# A minibinder for a Burkholderia histidine kinase

The target is a histidine kinase from Burkholderia, possibly a single domain of it.

Target sequence: MKSCRHSSRRSARGSAMRCPMRKQRFSWRWSAVERTRPLSGNVHVRGAGNSAARIRMRTTKVIEETIIGNRSHVTEAPCDDPAQAIAAVERLNGRDRSTVALDANDATVMTIGGGHDGRYVVFIASEIDAALLNLTTPEAPADDVIELVTGGQRGSYSARQCVDRATATQAAAYFVSTGGADPRLCWQPG

Starting minibinder: MASPIAIFRDEGKRYTLIQNEDGNATVLPLDPDDDNSIFPRYRYRPEITEDGDIILYPVEELE

Folding the sequences together gives this model.
């Protein structure tokens, strides 16, 4: 019968090895965004060719995340055809594929999350002026909450902050062509 | 209603942080994996502290 809990405790602790998962920490301050002016500004004359008349001057990358076990795998491909963005949105399933991002110029990004039951969240964020736009469904019930997986993580979202597939793909196609928010859709500042 | 957060950077890599209605957050990497990055290689459960720091907890294997 083993009765020496205190002595066993001391000896075992001295020789025991642990390899725990370490929490990852980085410091980022959430600050109130102070805008000096409206977002105007991810469009300007490019270097090569340097034509002010380039109406679709955005080069967009499609960024897709796949979750395998406890790992996140992120890939990117060039995107200059809205059909590629639409296909990426349609690959979302709200499980192992729950995030697509469209990167217009390294500083303006549309993020599309979800895909379960044809429900999505869509955001446009810009580092240039710290602007943020949420795509919304204003007619949805104000108190309704939808559970979605985004970035491989389950979360609760207002039904008004969720859109259907047709709306998400329309927003994505417009963003690929313009780098901006489709004015026919309902955007709310964040 | 959730209030998404702006793009942030860590060691030259870009991320989007999205806060949901529960006050929890999701970190979405914007740059492809490389062997030296720990964000794109692991799924994380973020926690935003009262001081505005972000602590990432590696998620154990899902069922």
């Amino acid at each position: 019968m083993k009765s020496c809990r205190h002595s066993s405790r001391r000896s075992a602790r001295g020789s025991a090895m642990r390899c725990p998962m370490r929490k990852q920490r980085f410091s980022w301050r959430w600050s109130a965004v102070e805008r000096t002016r409206p977002l105007s500004g991810n469009v300007h004359v490019r270097g090569a060719g340097n034509s002010a008349a380039r109406i679709r001057m955005r080069t967009t990358k499609v960024i897709e995340e796949t979750i395998i076990g406890n790992r996140s795998h992120v890939t990117e491909a060039p995107c200059d055809d809205p059909a590629q963005a639409i296909a990426a949105v349609e690959r979302l399933n709200g499980r192992d594929r729950s995030t697509v991002a469209l990167d217009a110029n390294d500083a303006t990004v549309m993020t599309i999350g979800g895909g379960h039951d044809g429900r999505y969240v869509v955001f446009i964020a810009s580092e240039i002026d710290a602007a943020l736009l949420n795509l919304t469904t204003p007619e949805a019930p104000a108190d309704d909450v939808i559970e979605l997986v985004t970035g491989g993580q389950r979360g609760s979202y207002s039904a008004r902050q969720c859109v259907d597939r047709a709306t998400a793909t329309q927003a994505a196609a417009y963003f690929v062509s313009t780098g901006g928010a489709d004015p026919r859709l309902c955007w709310q500042p964040g | 209603m959730a209030s998404p957060i702006a793009i942030f950077r860590d060691e030259g890599k870009r991320y989007t942080l999205i806060q949901n209605e529960d006050g929890n957050a999701t970190v979405l990497p914007l740059d492809p994996d490389d062997d030296n990055s720990i964000f794109p290689r692991y799924r994380y459960r973020p926690e935003i502290t009262e001081d505005g720091d972000i602590i990432l907890y590696p998620v154990e294997e899902l069922e």

Every structure and every change in binding described here is a prediction model's judgement of the interface; none of it was measured in the lab.

## Strand 1, position 9

The first variant carries the mutation R9E, in the binder's first strand. Predicted binding is weaker, so R9 stays. The model finds no trustworthy placement for the starting design or for this variant, so there are no contacts to explain the loss. What is certain is the chemistry: a positive side chain becomes a negative one.

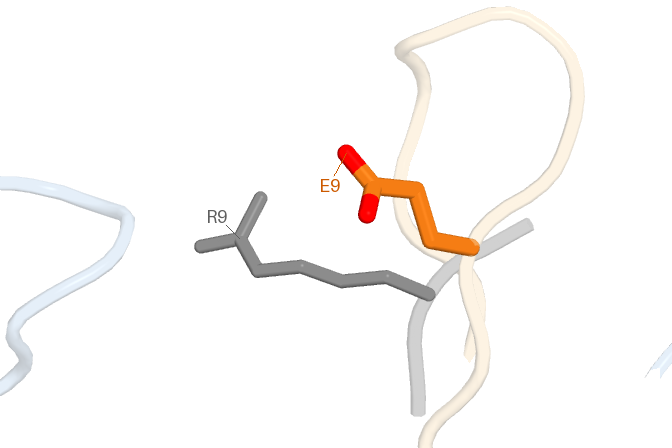
Close-up of R9E with the old binder laid onto the new pose, old side chain gray and new one orange; no target residue (these would be blue) is close enough to be drawn. The close-ups each come from a single predicted structure, whose polar contacts are dashed; some don't hold up in repeat predictions, and the text doesn't count them.

R9Q changes the same residue, this time to a neutral polar side chain. Again the model predicts a loss, and the starting design is kept. The placement is still unreliable, so the contacts give no reason. Both variants remove the positive charge, which may be what they have in common.

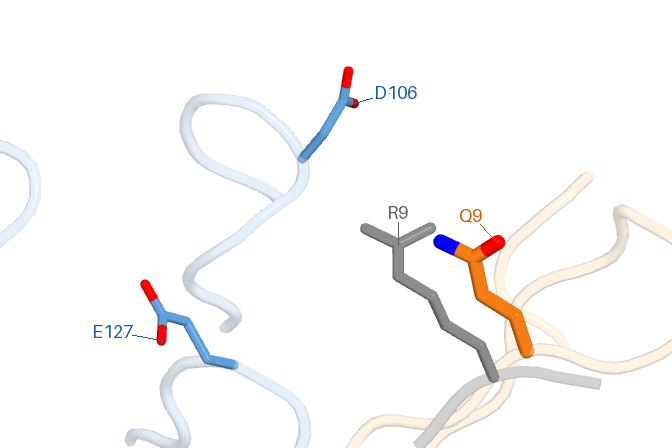
Close-up of R9Q, with target residues D106 and E127 drawn.

## The turn after strand 2, and strands 3 and 4

This variant combines D22E in a loop, T26S in strand 3 and F39L in strand 4. Predicted binding is stronger, and all three mutations are carried forward. The model now settles on a pose. E22 packs against the target's S156 and hydrogen-bonds to both its side chain and its backbone. S26 sits only lightly against T150, G151 and Q153, while L39 has no lasting contact. E22 makes the clearest new contacts, but the mutations arrive together, so the gain can't be assigned to any one of them.

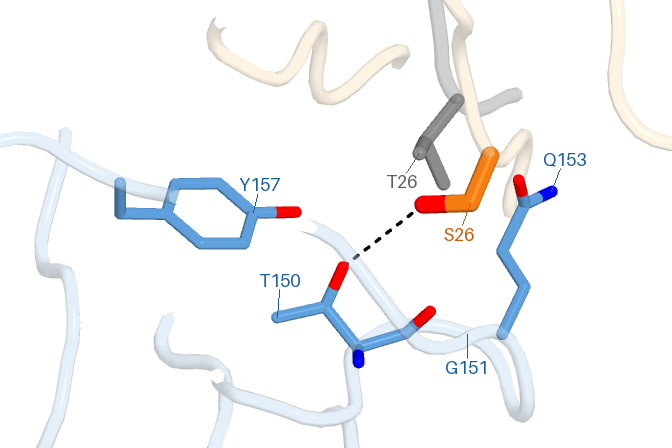
Close-up of T26S, with target residues T150, G151, Q153 and Y157 drawn.

## Strand 2 and the N-terminal loop

Y15D replaces a large aromatic residue in strand 2 with a small, negatively charged one. The predicted loss is large, and Y15 is retained. In the best design so far, Y15 has no steady contact with the target; with D15, the model no longer finds a reliable pose at all. The contacts don't show why.

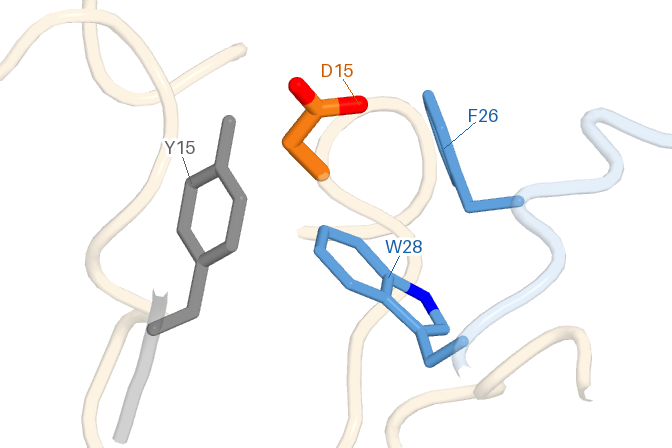
Close-up of Y15D, the variant laid onto the earlier design's pose, with target residues F26 and W28 drawn.

I5N puts a polar side chain in the loop before strand 1. Predicted binding is stronger, and N5 joins the best design so far. I5 had no steady partner, whereas N5 packs against F123 and hydrogen-bonds to N134 of the target. Elsewhere, the binder's T16 now packs on T111 and R41 on S72, though R14 loses a hydrogen bond to the backbone of D106. A likely reason for the gain is that asparagine can hydrogen-bond through its side chain and isoleucine cannot.

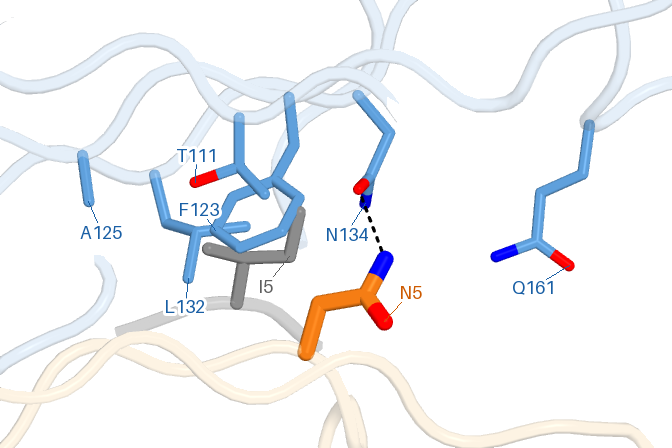
Close-up of I5N, with target residues T111, F123, A125, L132, N134 and Q161 drawn.

N20D, at the end of strand 2, swaps a neutral side chain for a negative one of similar size. The model predicts weaker binding, and N20 stays. Locally the contacts grow: N20 packs on G155 and Y157, while D20 also reaches S156 and hydrogen-bonds to its backbone. But the whole pose shifts, and F8 and D10 of the binder lose their packing on F26, as does R14 on D106. Those distant losses may outweigh the local gain.

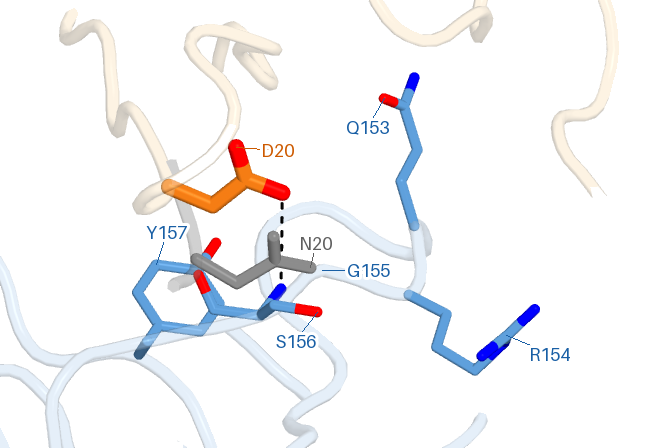
Close-up of N20D, with target residues Q153, R154, G155, S156 and Y157 drawn.

## Strand 6 and the target's arginines

D53E lengthens an acidic side chain in strand 6 and keeps its charge. Here there is a predicted gain, and E53 is carried forward. D53 packs on R25, F26 and S27 of the target and forms salt bridges with R25 and R29. E53 keeps only R25, both as a packing partner and as a salt bridge. A negative charge suits this arginine-rich patch, but the contact list gets shorter, so it doesn't explain the improvement.

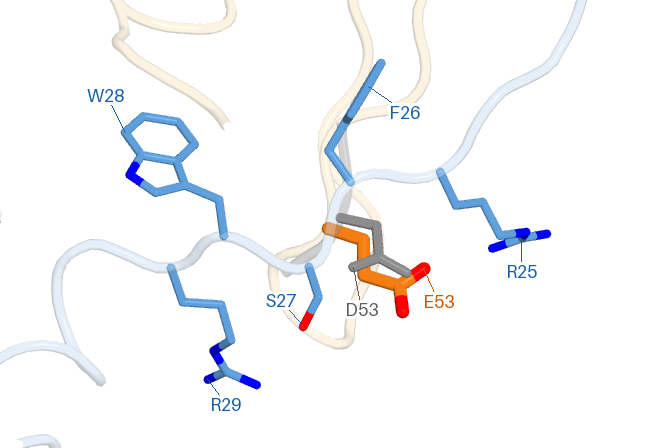
Close-up of D53E, with target residues R25, F26, S27, W28 and R29 drawn.

## Strand 1 beside the aromatic patch, and strand 6

D10F places a bulky aromatic ring where strand 1 had a small acid. Predicted binding is much weaker, and D10 is kept. D10 packs on the target's F26; F10 packs on W28 instead. The pose shifts, F8 comes away from F26, and L28 loses I63 and V74. New hydrogen bonds from S26 to T150 don't make up for this. The added bulk may be crowding the neighbouring contacts.

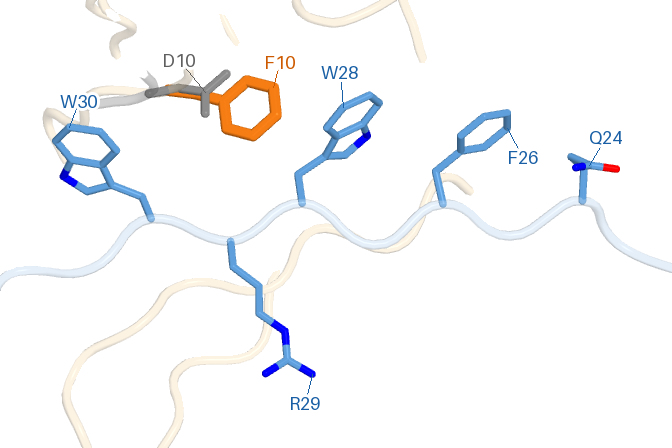
Close-up of D10F, with target residues Q24, F26, W28, R29 and W30 drawn.

Y57E, in strand 6, trades an aromatic side chain for a negative one. The predicted loss is large, so Y57 remains. Y57 only brushes M21 and K23, while E57 packs on R25, a residue of opposite charge. Even so, the pose moves: I7 loses its backbone hydrogen bond to W28, and P58 loses M21. One favourable charge pairing is apparently not enough to offset the rest.

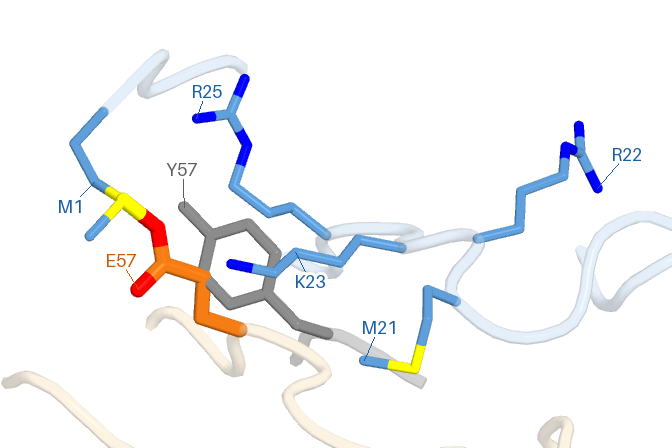
Close-up of Y57E, with target residues M1, M21, R22, K23 and R25 drawn.

I7L exchanges one greasy side chain in strand 1 for another of the same size. Predicted binding is essentially unchanged, and the best design so far keeps I7. Both side chains pack on V109 and A125, and L7 also touches E127. The backbone hydrogen bond from position 7 to W28 disappears, as does A6's packing on W28. The similar size and greasiness of the two residues probably explain the even result.

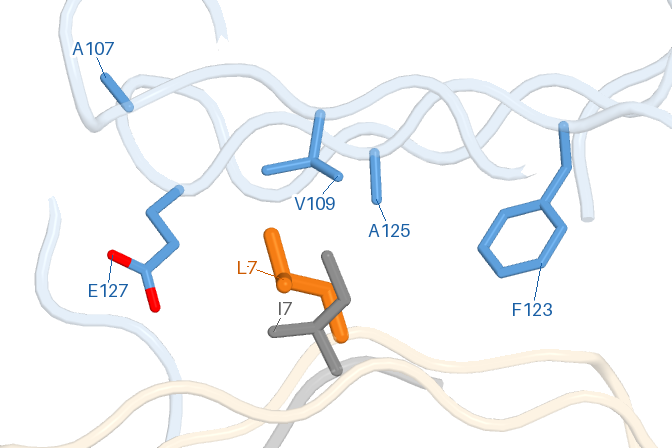
Close-up of I7L, with target residues A107, V109, F123, A125 and E127 drawn.

## Strands 2 and 3 against the target's 150s

N20D returns, now on a design that contains E53. This time the predicted loss is large, and N20 stays. As before, D20 gains S156 and a hydrogen bond to its backbone, but E22 gives up its own bond to that same backbone. The shifted pose also costs A6 its packing on W28 and I7 its backbone hydrogen bond there. The two acids may be competing for one partner, so that the new contact replaces an old one.

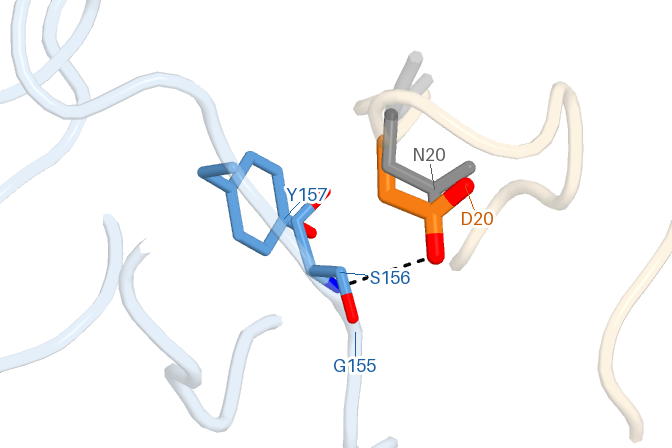
Close-up of N20D with the old binder laid onto the new pose, and target residues G155, S156 and Y157 drawn.

S26V removes a hydroxyl from strand 3 and adds greasy bulk. Predicted binding falls sharply, and S26 is retained. S26 packs on G151 and Q153; V26 keeps only Q153. With the pose shifted, N5 loses its hydrogen bond to N134, and A6 and I7 lose their contacts with W28. A nonpolar side chain is probably a poor match for this largely polar stretch of the target.

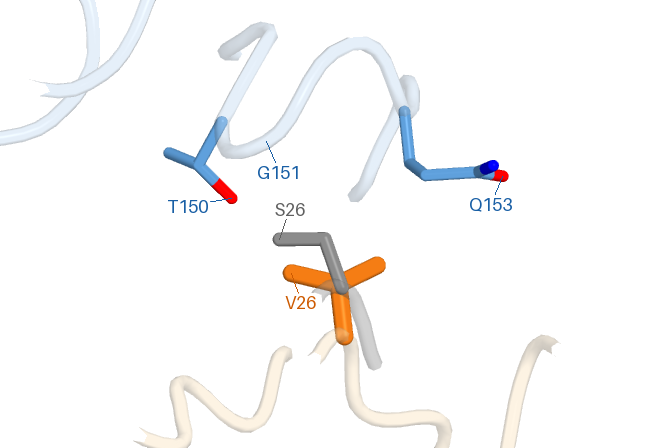
Close-up of S26V, with target residues T150, G151 and Q153 drawn.

## Strand 1 and its neighbouring loops

I7L, F8I and D10F come together in strand 1. The predicted loss is large, and none is kept. I8 holds W28 but not F26, which F8 had packed on, while F10 touches both. Farther away, S37 loses its backbone pairing with V74, and I38 its packing on H73. I7L alone is neutral and D10F alone is very costly, so D10F could account for much of the loss; the share due to F8I is unknown.

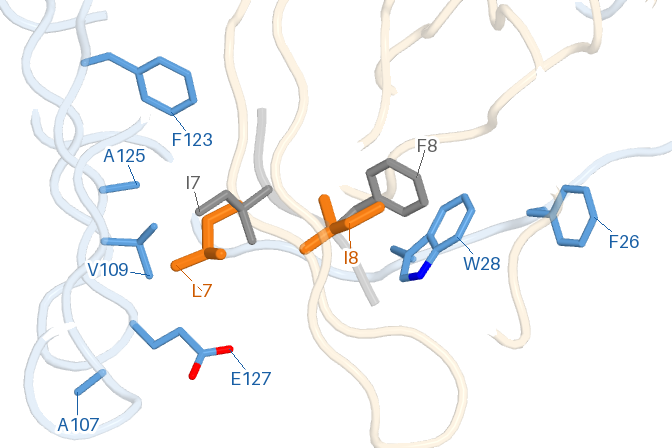
Close-up of I7L and F8I, with target residues F26, W28, A107, V109, F123, A125 and E127 drawn.

P4K adds a positive charge to the N-terminal loop. The prediction hardly moves, and P4 stays in the best design so far. Neither residue has a steady partner on the target, which fits the flat result. I7 again loses its backbone hydrogen bond to W28, so that loss need not be costly by itself.

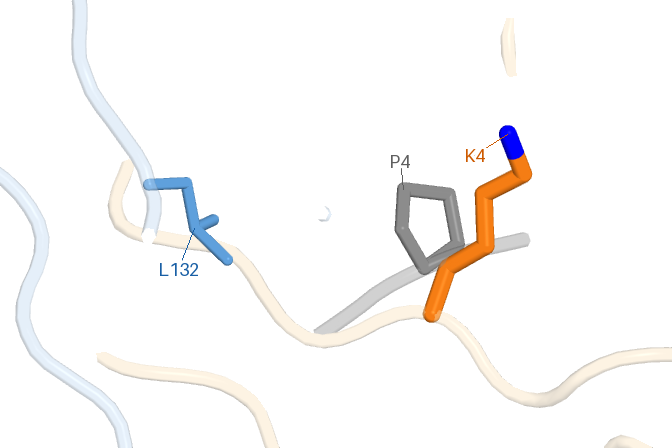
Close-up of P4K, with target residue L132 drawn.

The next variant joins A6T in strand 1 with P40Y and R41W in the loop after strand 4. Predicted binding is far weaker, and all three mutations are dropped. A6 packs on W28, but T6 only grazes W30, F123 and A125. P40's faint touch on R71 vanishes with Y40. R41 packs on I67, N70, R71 and S72 and hydrogen-bonds to the backbone of G152; W41 merely skims N70 and S72. R41W gives up the most contact, but the mutations aren't separated, so its share is uncertain.

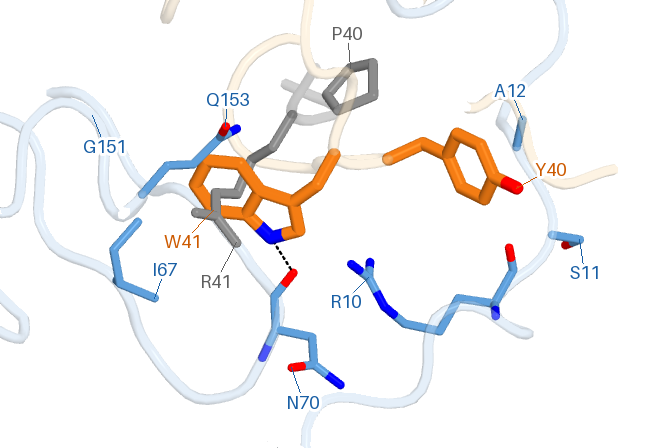
Close-up of R41W and P40Y, with target residues R10, S11, A12, I67, N70, G151 and Q153 drawn.

F8W in strand 1, R14N in strand 2 and P40Q in the loop form another combination. The model predicts a large loss, and the earlier residues stay. F8 packs on F26 and W28. R14 forms salt bridges with D103 and D106, despite sitting near the like-charged K61. P40 hardly meets R71. With the mutations, no dependable pose remains. Asparagine can't replace arginine's charge, which may contribute, but the three effects can't be told apart.

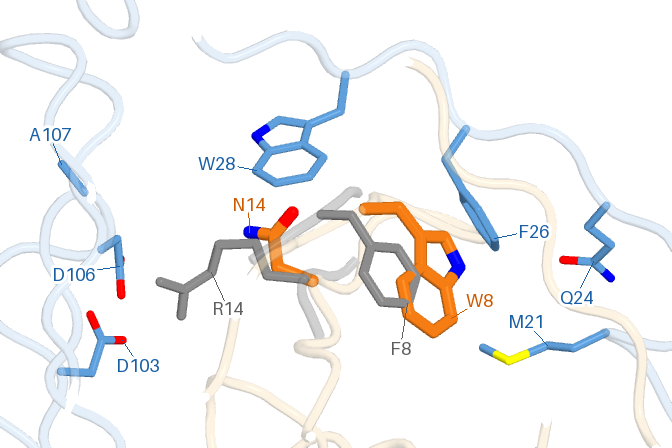
Close-up of F8W and R14N, the variant laid onto the earlier design's pose, with target residues M21, Q24, F26, W28, D103, D106 and A107 drawn.

## Strand 4, strand 6 and the C-terminal loop

L39W in strand 4, G52S in strand 6 and L62V near the C-terminus are made at once. Predicted binding is much weaker, and none is adopted. L39 pairs backbone to backbone with S72, and W39 has no steady contact. G52 lightly touches F26 and W28, S52 only W30. Position 62 packs on Q153 either way. The much larger tryptophan may disturb the strand pairing, though no variant tests it alone.

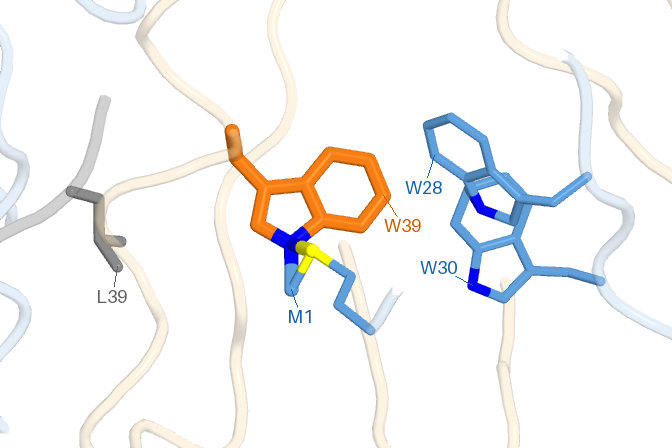
Close-up of L39W with the old binder laid onto the new pose, and target residues M1, W28 and W30 drawn.

## The assembled interface

The overall best is the design carrying I5N, D22E, T26S, F39L and D53E. Its predicted binding is far stronger than the starting design's.

Best design: MASPNAIFRDEGKRYTLIQNEEGNASVLPLDPDDDNSILPRYRYRPEITEDGEIILYPVEELE

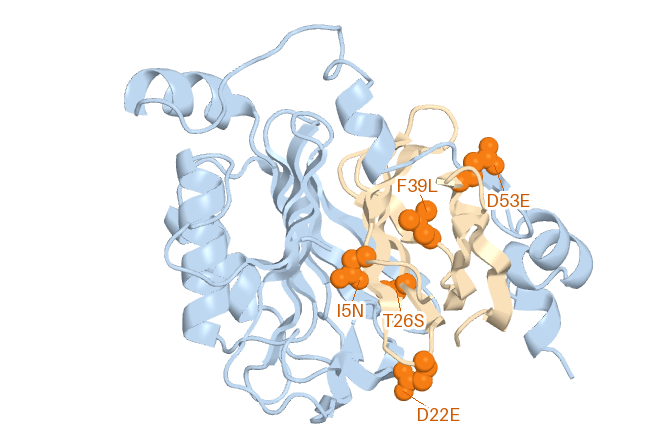
The whole final complex, target pale blue and binder pale orange, with the side chains that differ from the start as orange spheres.

## What this target wants from a binder

The predictions favor greasy and aromatic side chains in strand 1 against the target's F26 and W28. F8 packs on both, A6 on W28, and I7 on V109 and A125. Position 7 accepts isoleucine or leucine. Position 10 is better left as a small acid than filled with phenylalanine. I18 and L28 extend the greasy contact in strands 2 and 3.

Charges should oppose the target's. E53 suits R25, R14 suits D103 and D106, and R9 pairs with E127 in the final model. Both replacements at position 9 are predicted to weaken binding, although they were tried before any reliable pose existed. A matching charge is not sufficient, as Y57E shows.

Around the target's residues 150 to 157, small or polar side chains look best: S26 rather than valine, and N20 rather than aspartate, which fares worse in both backgrounds. E22 bonds well to S156, and N5 does the same for N134. R41 reaches G152 and the neighbouring strand, and replacing it with tryptophan is a doubtful choice, though tested only in company. The same caution applies to tryptophan at positions 8 and 39.

Finally, count what a mutation costs elsewhere. Several variants gain a contact at the mutated position yet are predicted to bind more weakly once the pose shifts.